# Swapping side chains on a minibinder for a putative pterin-4-alpha-carbinolamine dehydratase

The target is a putative bacterial pterin-4-alpha-carbinolamine dehydratase.

Target sequence: MSQLLTDGEIDAALAELPHWHRAGRSLVRTIEAPTFPDAIALVDRVAVVAEEANHHPDIDIRWRKVTFALSTHSAGGITESDPALARRIDEEARHSGP

Starting minibinder: MNIIPKIVPLKNGDELLFFFRKQEDGSYRLIDAKRKRKDGTVEKRPALDRIRFASYEEALMFVFLQAKRLN

All structures and binding outcomes here are computed predictions, with no experiment behind them.

## Trial 1: D49T + E58L

As long as D49T + E58L is included, the binder is predicted to outbind the starting design. The binder's Glu58, in its helix, lies against the target's Phe36, Arg62 and Trp63 and hydrogen bonds to the Trp63 backbone. Leucine gives up that bond but keeps the same neighbors, and a nonpolar side chain plausibly suits the two aromatic rings. Loop position 49 makes no lasting contact with either side chain, though its swap may still contribute. Both swaps are carried forward.

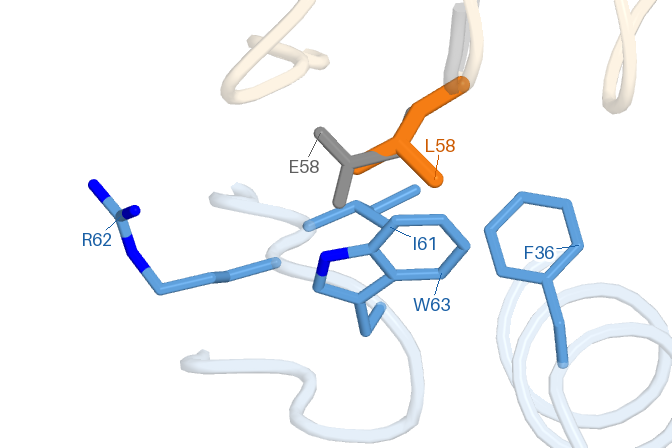
E58L beside the target's Phe36, Ile61, Arg62 and Trp63, with the old side chain in gray, the new one in orange and target residues in blue. In every panel, a dashed line is a polar contact in that particular model; only those that persist from model to model count as bonds in the text.

## Trial 2: A47Y + Q66I

The bottom line on A47Y + Q66I is much poorer predicted binding than the best design so far. The binder's loop residue Ala47 rests on the target's Ala47 and Glu51, with a backbone hydrogen bond to the latter. Tyrosine trades these contacts for a hydrogen bond to the target's Asp44. In the binder's helix, Gln66 already bonds to Asp44, which isoleucine's hydrocarbon side chain cannot do. Either change could be costly, and both are dropped.

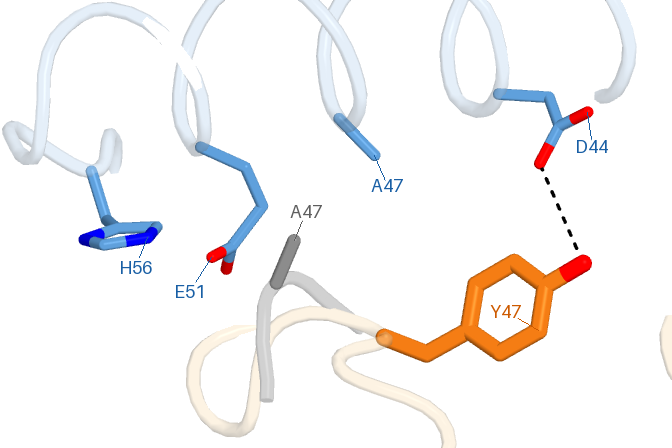
A47Y with the target's Asp44, Ala47, Glu51 and His56.

## Trial 3: I51K + E57Q

For the I51K + E57Q variant, the modeled interface binds far worse, and no reliable bound arrangement emerges. The binder's Ile51 sits on a strand and nestles against the target's Ile59 and Ile61, while its helix residue Glu57 only grazes the target's Trp63. A lysine charge among hydrophobic side chains is the likelier culprit, although the swaps are not tested apart.

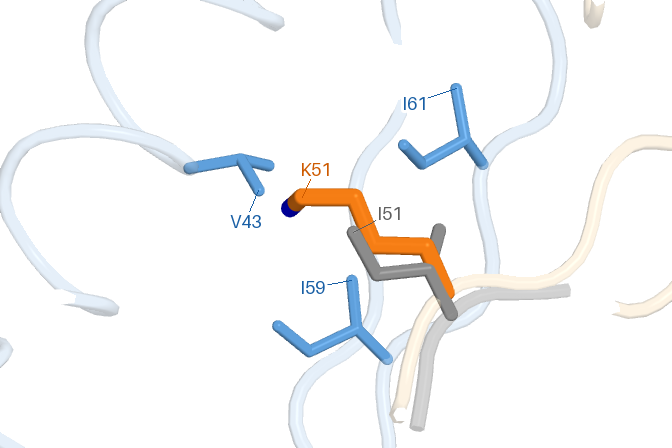
I51K, laid onto the earlier design's pose, with the target's Val43, Ile59 and Ile61.

## Trial 4: R50Q + I51E

Modeling suggests that, upon R50Q + I51E, the binder loses much of its affinity, again with no dependable placement on the target. The binder's loop residue Arg50 forms a salt bridge with the target's Asp58 and hydrogen bonds to His73 and the His56 backbone. Glutamine is shorter and has no charge to offer Asp58. Glutamate at binder position 51 would meanwhile bring a charge to the target's isoleucines, so two neighboring sites probably suffer together.

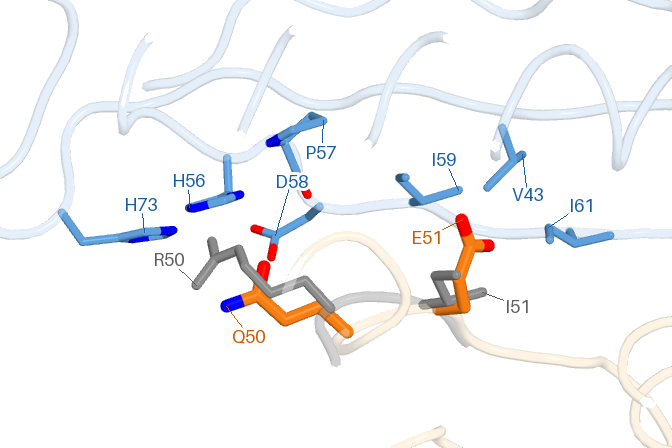
R50Q + I51E, laid onto the earlier design's pose, with target residues including His56, Asp58, Ile59, Ile61 and His73.

## Trial 5: K44E + R45M

After K44E + R45M, predicted binding improves. Binder positions 44, on a strand, and 45, in the following loop, make no lasting contact with the target before or after. The nearby binder Ala47 even loses its hold on the target's Glu51, so the contacts do not explain the gain. The variant becomes the best design so far.

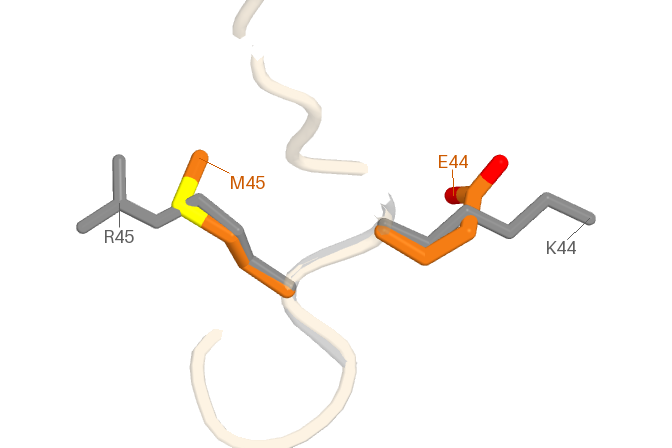
K44E + R45M, with no target residue close enough to be drawn.

## Trial 6: A47V + R52A

With A47V + R52A, the binder is expected to bind much less tightly. The binder's Arg52 pairs its strand with the target's through backbone hydrogen bonds to Ile59 and Ile61, and its side chain forms a salt bridge with Asp60. Alanine keeps the backbone bonds but loses the bridge, and relief from the like charge of the target's Arg62 evidently does not rescue the variant. Valine at binder position 47 also loosens the contact with the target's Ala47, so the blame may be shared.

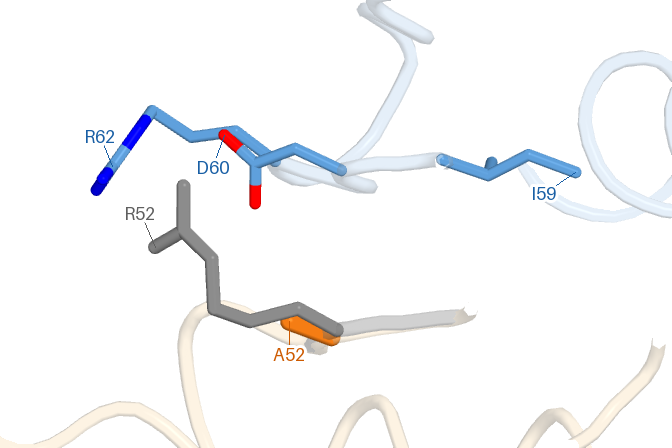
R52A with the target's Ile59, Asp60 and Arg62.

## Trial 7: I51V + L65V

As long as I51V + L65V is included, the binder is predicted to fall far short of the best design so far. On the binder's strand, Val51 still meets the target's Ile59 and Ile61. In its helix, Val65 still meets the target's Phe36, Pro37 and Ile40. Each swap removes a carbon, however, so the same partners may be held less snugly. Valine also favors helices less than leucine does.

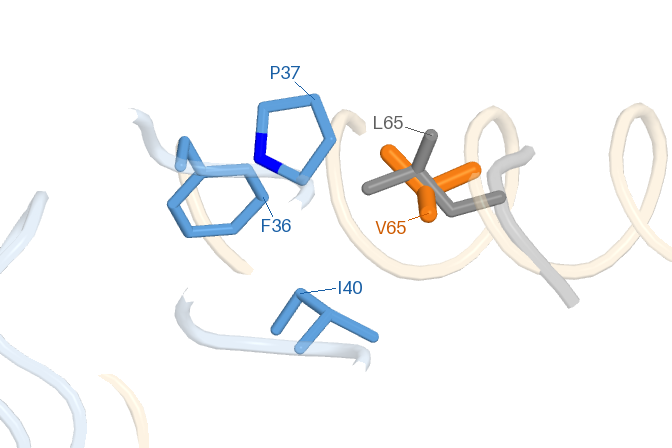
L65V with the target's Phe36, Pro37 and Ile40.

## Trial 8: L65T

The bottom line on L65T is a large drop in predicted binding. The binder's Leu65 spans the target's Phe36, Pro37 and Ile40, whereas threonine reaches only Ile40. This lone swap shows that position 65 matters. A short, polar side chain probably leaves this hydrophobic patch poorly covered.

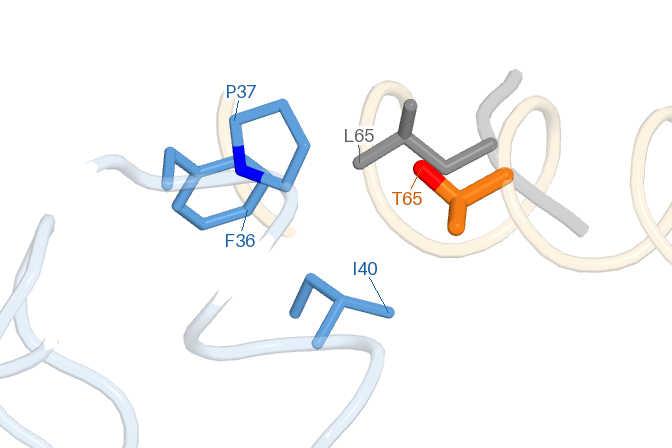
L65T with the target's Phe36, Pro37 and Ile40.

## Trial 9: F53V + F62M

For the F53V + F62M variant, the interface is predicted to bind worse. Binder strand position 53 still touches the target's Ile61, and helix position 62 still touches Ile40, but the binder's Leu58 slips away from the target's Arg62. Trading two rigid rings for a small side chain and a flexible one may loosen the packing where the binder's strand and helix meet the target.

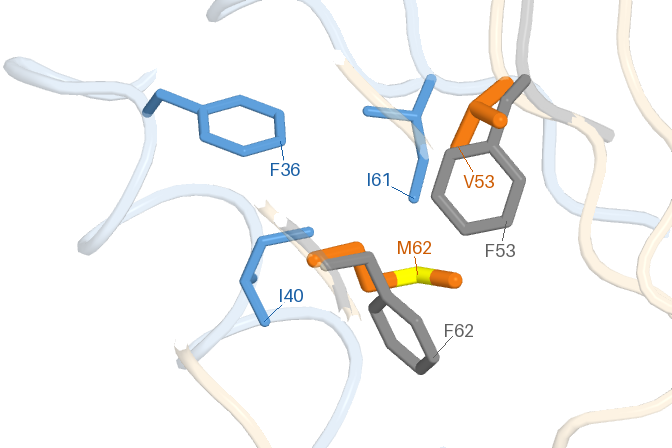
F53V + F62M with the target's Phe36, Ile40 and Ile61.

## Trial 10: R50H

Modeling suggests that, upon R50H, the binder loses affinity. Its new histidine keeps the backbone hydrogen bond to the target's Ile59 and leans on His56. Gone are arginine's salt bridge with the target's Asp58 and hydrogen bond to His73. Histidine is shorter and mostly uncharged at neutral pH, which suggests that this site rewards both reach and positive charge.

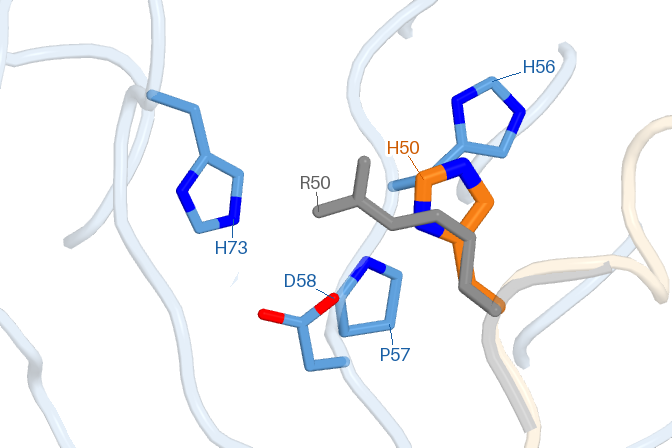
R50H with the target's His56, Pro57, Asp58 and His73.

## Trial 11: P46Y + F53W

After P46Y + F53W, predicted binding falls sharply. Tryptophan at binder position 53 adds the target's Phe36 and Ile40 to the existing contact with Ile61. In the binder's loop, Tyr46 loses proline's faint touch on the target's Glu51, and the neighboring Ala47 leaves the target's Ala47. The larger ring may crowd the interface, or the loop may miss proline's rigidity. Either way, touching more residues does not guarantee a better design.

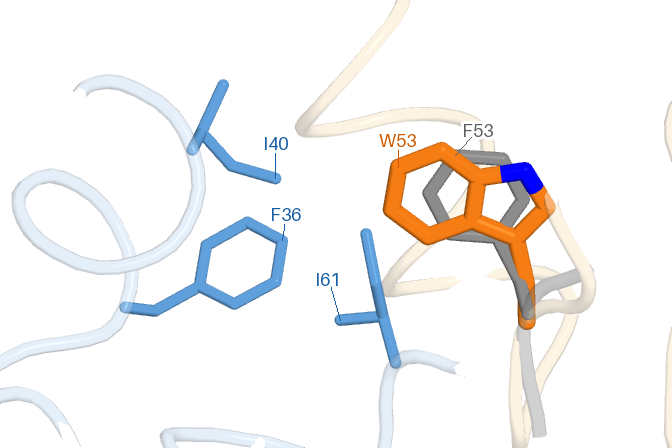
F53W with the target's Phe36, Ile40 and Ile61.

## Trial 12: A47M

With A47M, the binder is expected to bind less tightly. Methionine keeps the loop's contact with the target's Ala47 and extends to the target's His56, so no lost contact explains the result. One possibility is that the loop sits best with a small side chain here, in keeping with the poor showing of the tyrosine and valine variants.

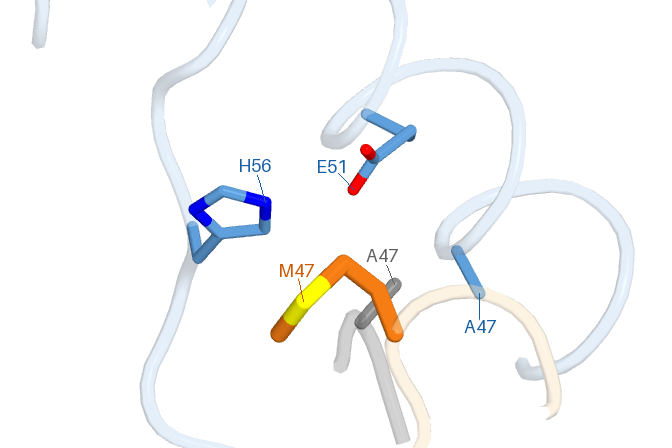
A47M with the target's Ala47, Glu51 and His56.

## Trial 13: L48Y

As long as L48Y is included, the binder is predicted to outbind the best design so far. The binder's loop residue Leu48 only brushes the target's Asp44 and Ala47. Tyrosine settles against that alanine and hydrogen bonds to the aspartate. A ring tipped with a hydroxyl seems well matched to a small nonpolar surface beside a carboxylate. The gain belongs to this swap alone, and it is carried forward.

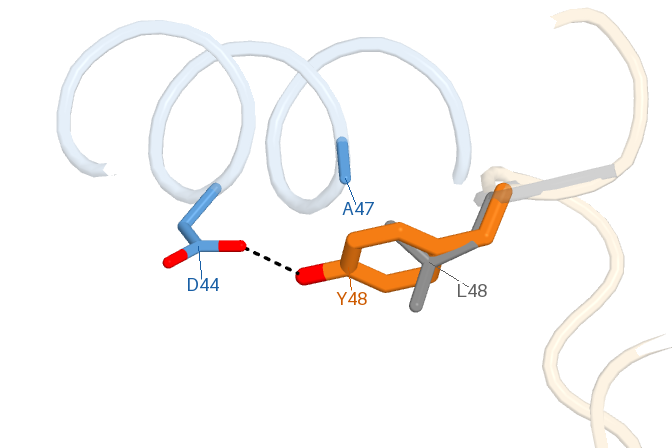
L48Y with the target's Asp44 and Ala47.

## Trial 14: A47E + L65I

The bottom line on A47E + L65I is poorer predicted binding. The binder's Glu47 gains a backbone hydrogen bond to the target's Glu51 but brings two negative charges close together. The binder's Tyr48 also lifts off the target's Ala47, and its Arg69 fits less closely against the target's Asp44. Isoleucine at binder position 65 keeps all of leucine's partners, though with a different shape. Repulsion and altered packing could each contribute.

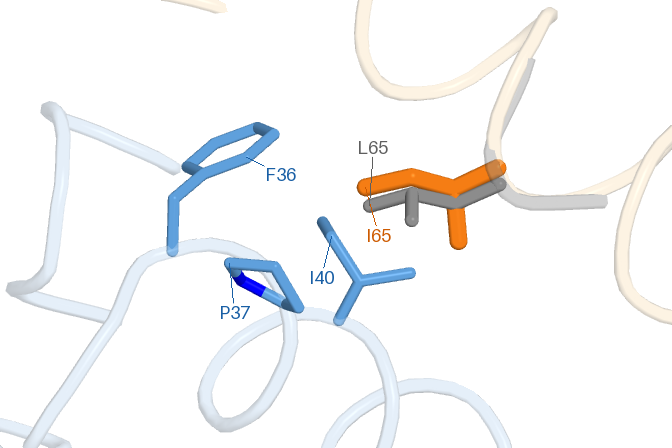
L65I with the target's Phe36, Pro37 and Ile40.

## Trial 15: P46H

For the P46H variant, the modeled interface binds about as well as before. Proline and histidine at this binder loop position both only skim the target's Glu51 and His56. The site appears peripheral, and proline's rigidity is evidently not essential. With no clear gain, the swap is not kept.

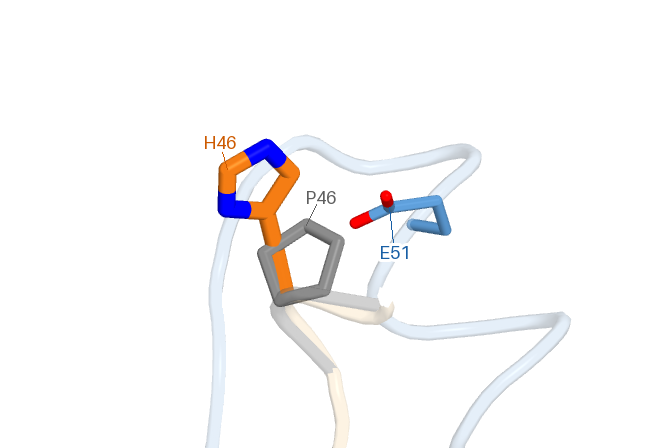
P46H with the target's Glu51.

## Trial 16: I51L + M61F

Modeling suggests that, upon I51L + M61F, the binder roughly retains its affinity. Leucine at binder position 51 keeps the target's Ile59 and Ile61 and adds Val43. In the binder's helix, Met61 touches the target's Phe36, and phenylalanine also reaches Pro37 and Trp63. Both swaps preserve hydrophobic bulk, which may explain the tolerance, although opposing effects could be canceling. The best design so far stands.

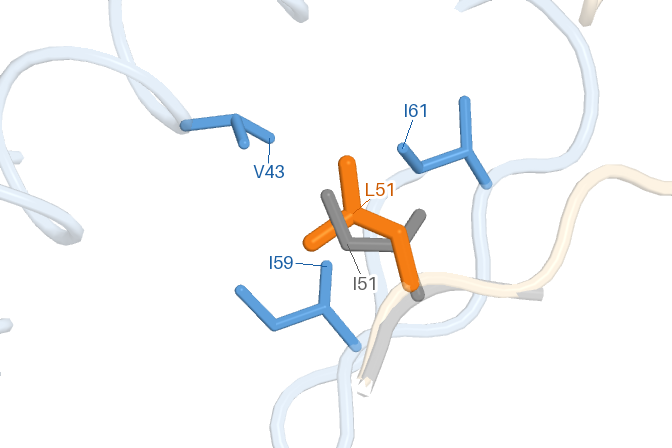
I51L with the target's Val43, Ile59 and Ile61.

## Trial 17: Y48A + L58M

After Y48A + L58M, predicted binding is greatly reduced. Alanine at binder position 48 loses tyrosine's hydrogen bond to the target's Asp44 and its contact with Ala47, and the binder's Arg69 sits less closely against Asp44. Methionine at binder position 58 still meets the target's Phe36, Arg62 and Trp63. Given the earlier gain from L48Y, removing the tyrosine is the likelier cause.

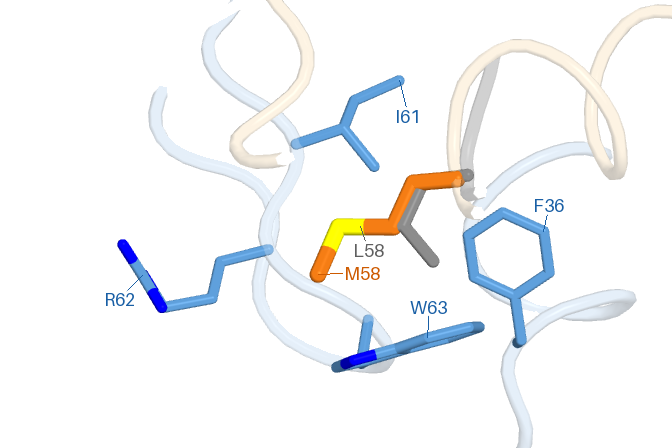
L58M with the target's Phe36, Ile61, Arg62 and Trp63.

## Trial 18: D32E + Q66Y

With D32E + Q66Y, the binder is expected to bind far less tightly. Binder strand position 32 stays clear of the target with either acidic side chain. At helix position 66, tyrosine hardly reaches the target's Asp44, and glutamine's hydrogen bond is lost. The Q66I variant lost that bond too, which points to its value, though neither swap is tested alone.

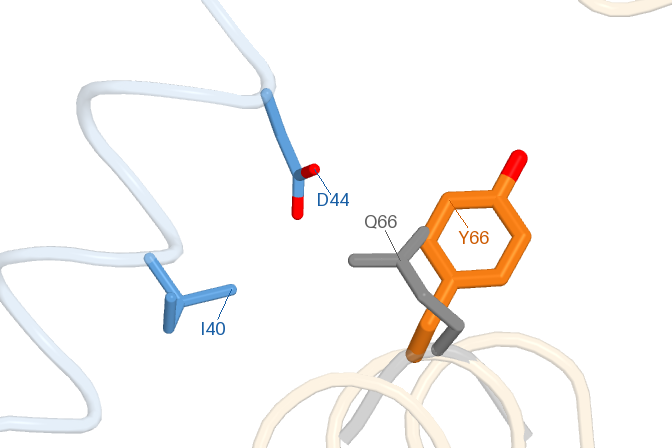
Q66Y with the target's Ile40 and Asp44.

## Trial 19: A47L + I51Q

As long as A47L + I51Q is included, the binder is predicted to trail the best design so far by a wide margin. The binder's Leu47 loses touch with the target, and its Gln51 places a polar amide among the target's Val43, Ile59 and Ile61. The binder's Tyr48 shifts toward the target's His56 and Pro57, and both Tyr48 and Gln66 lose their hydrogen bonds to the target's Asp44. A polar group in a hydrophobic site and a displaced loop are both plausible causes, and neither swap is kept.

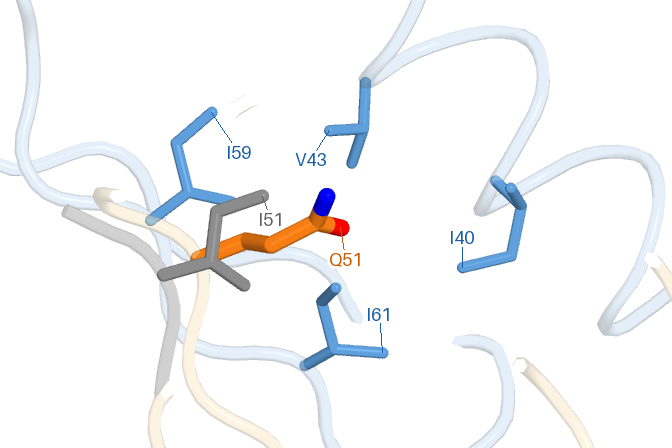
I51Q with the target's Ile40, Val43, Ile59 and Ile61.

## The final design

The best design overall comes from trial 13 and carries K44E + R45M + L48Y + D49T + E58L. It is predicted to bind far better than the starting design, and its interface is modeled with confidence.

Final sequence: MNIIPKIVPLKNGDELLFFFRKQEDGSYRLIDAKRKRKDGTVEEMPAYTRIRFASYELALMFVFLQAKRLN

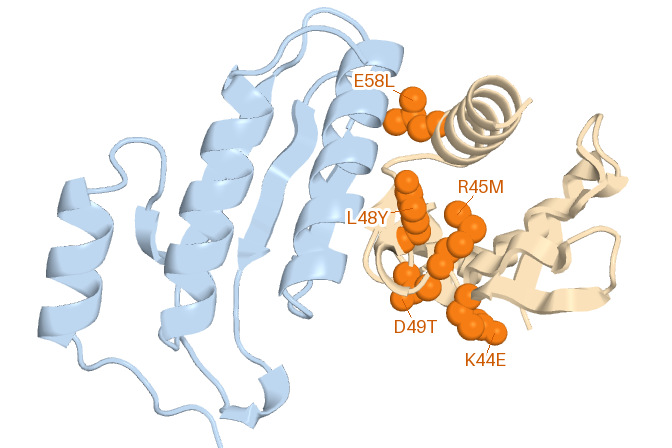
The whole final complex, with the target in pale blue, the binder in pale orange and the side chains that differ from the start as orange spheres.

## What this target wants from a binder

The predictions favor a binder that pairs with the target's strand, using backbone hydrogen bonds from binder positions 50, 52 and 54 to the target's Ile59 and Ile61. Along this stretch, the binder does best with arginine at 50, reaching the target's Asp58 and His73, isoleucine or perhaps leucine at 51, and phenylalanine at 53. Arginine at 52 is worth keeping, although its salt bridge to the target's Asp60 is not seen in the final model.

The target's Phe36, Pro37, Ile40 and Trp63 call for a hydrophobic helix face, supplied by the binder's Leu58, Met61, Phe62 and Leu65. The target's Asp44 calls for hydrogen bond donors and a positive charge, supplied by the binder's Tyr48, Gln66 and Arg69.

Single swaps argue against threonine at binder position 65, histidine at 50 and methionine at 47. Paired swaps add less certain warnings against charged or polar side chains at 51, smaller ones in the hydrophobic patches, tryptophan at 53, anything larger than alanine at 47, and any change that gives up a hydrogen bond to the target's Asp44.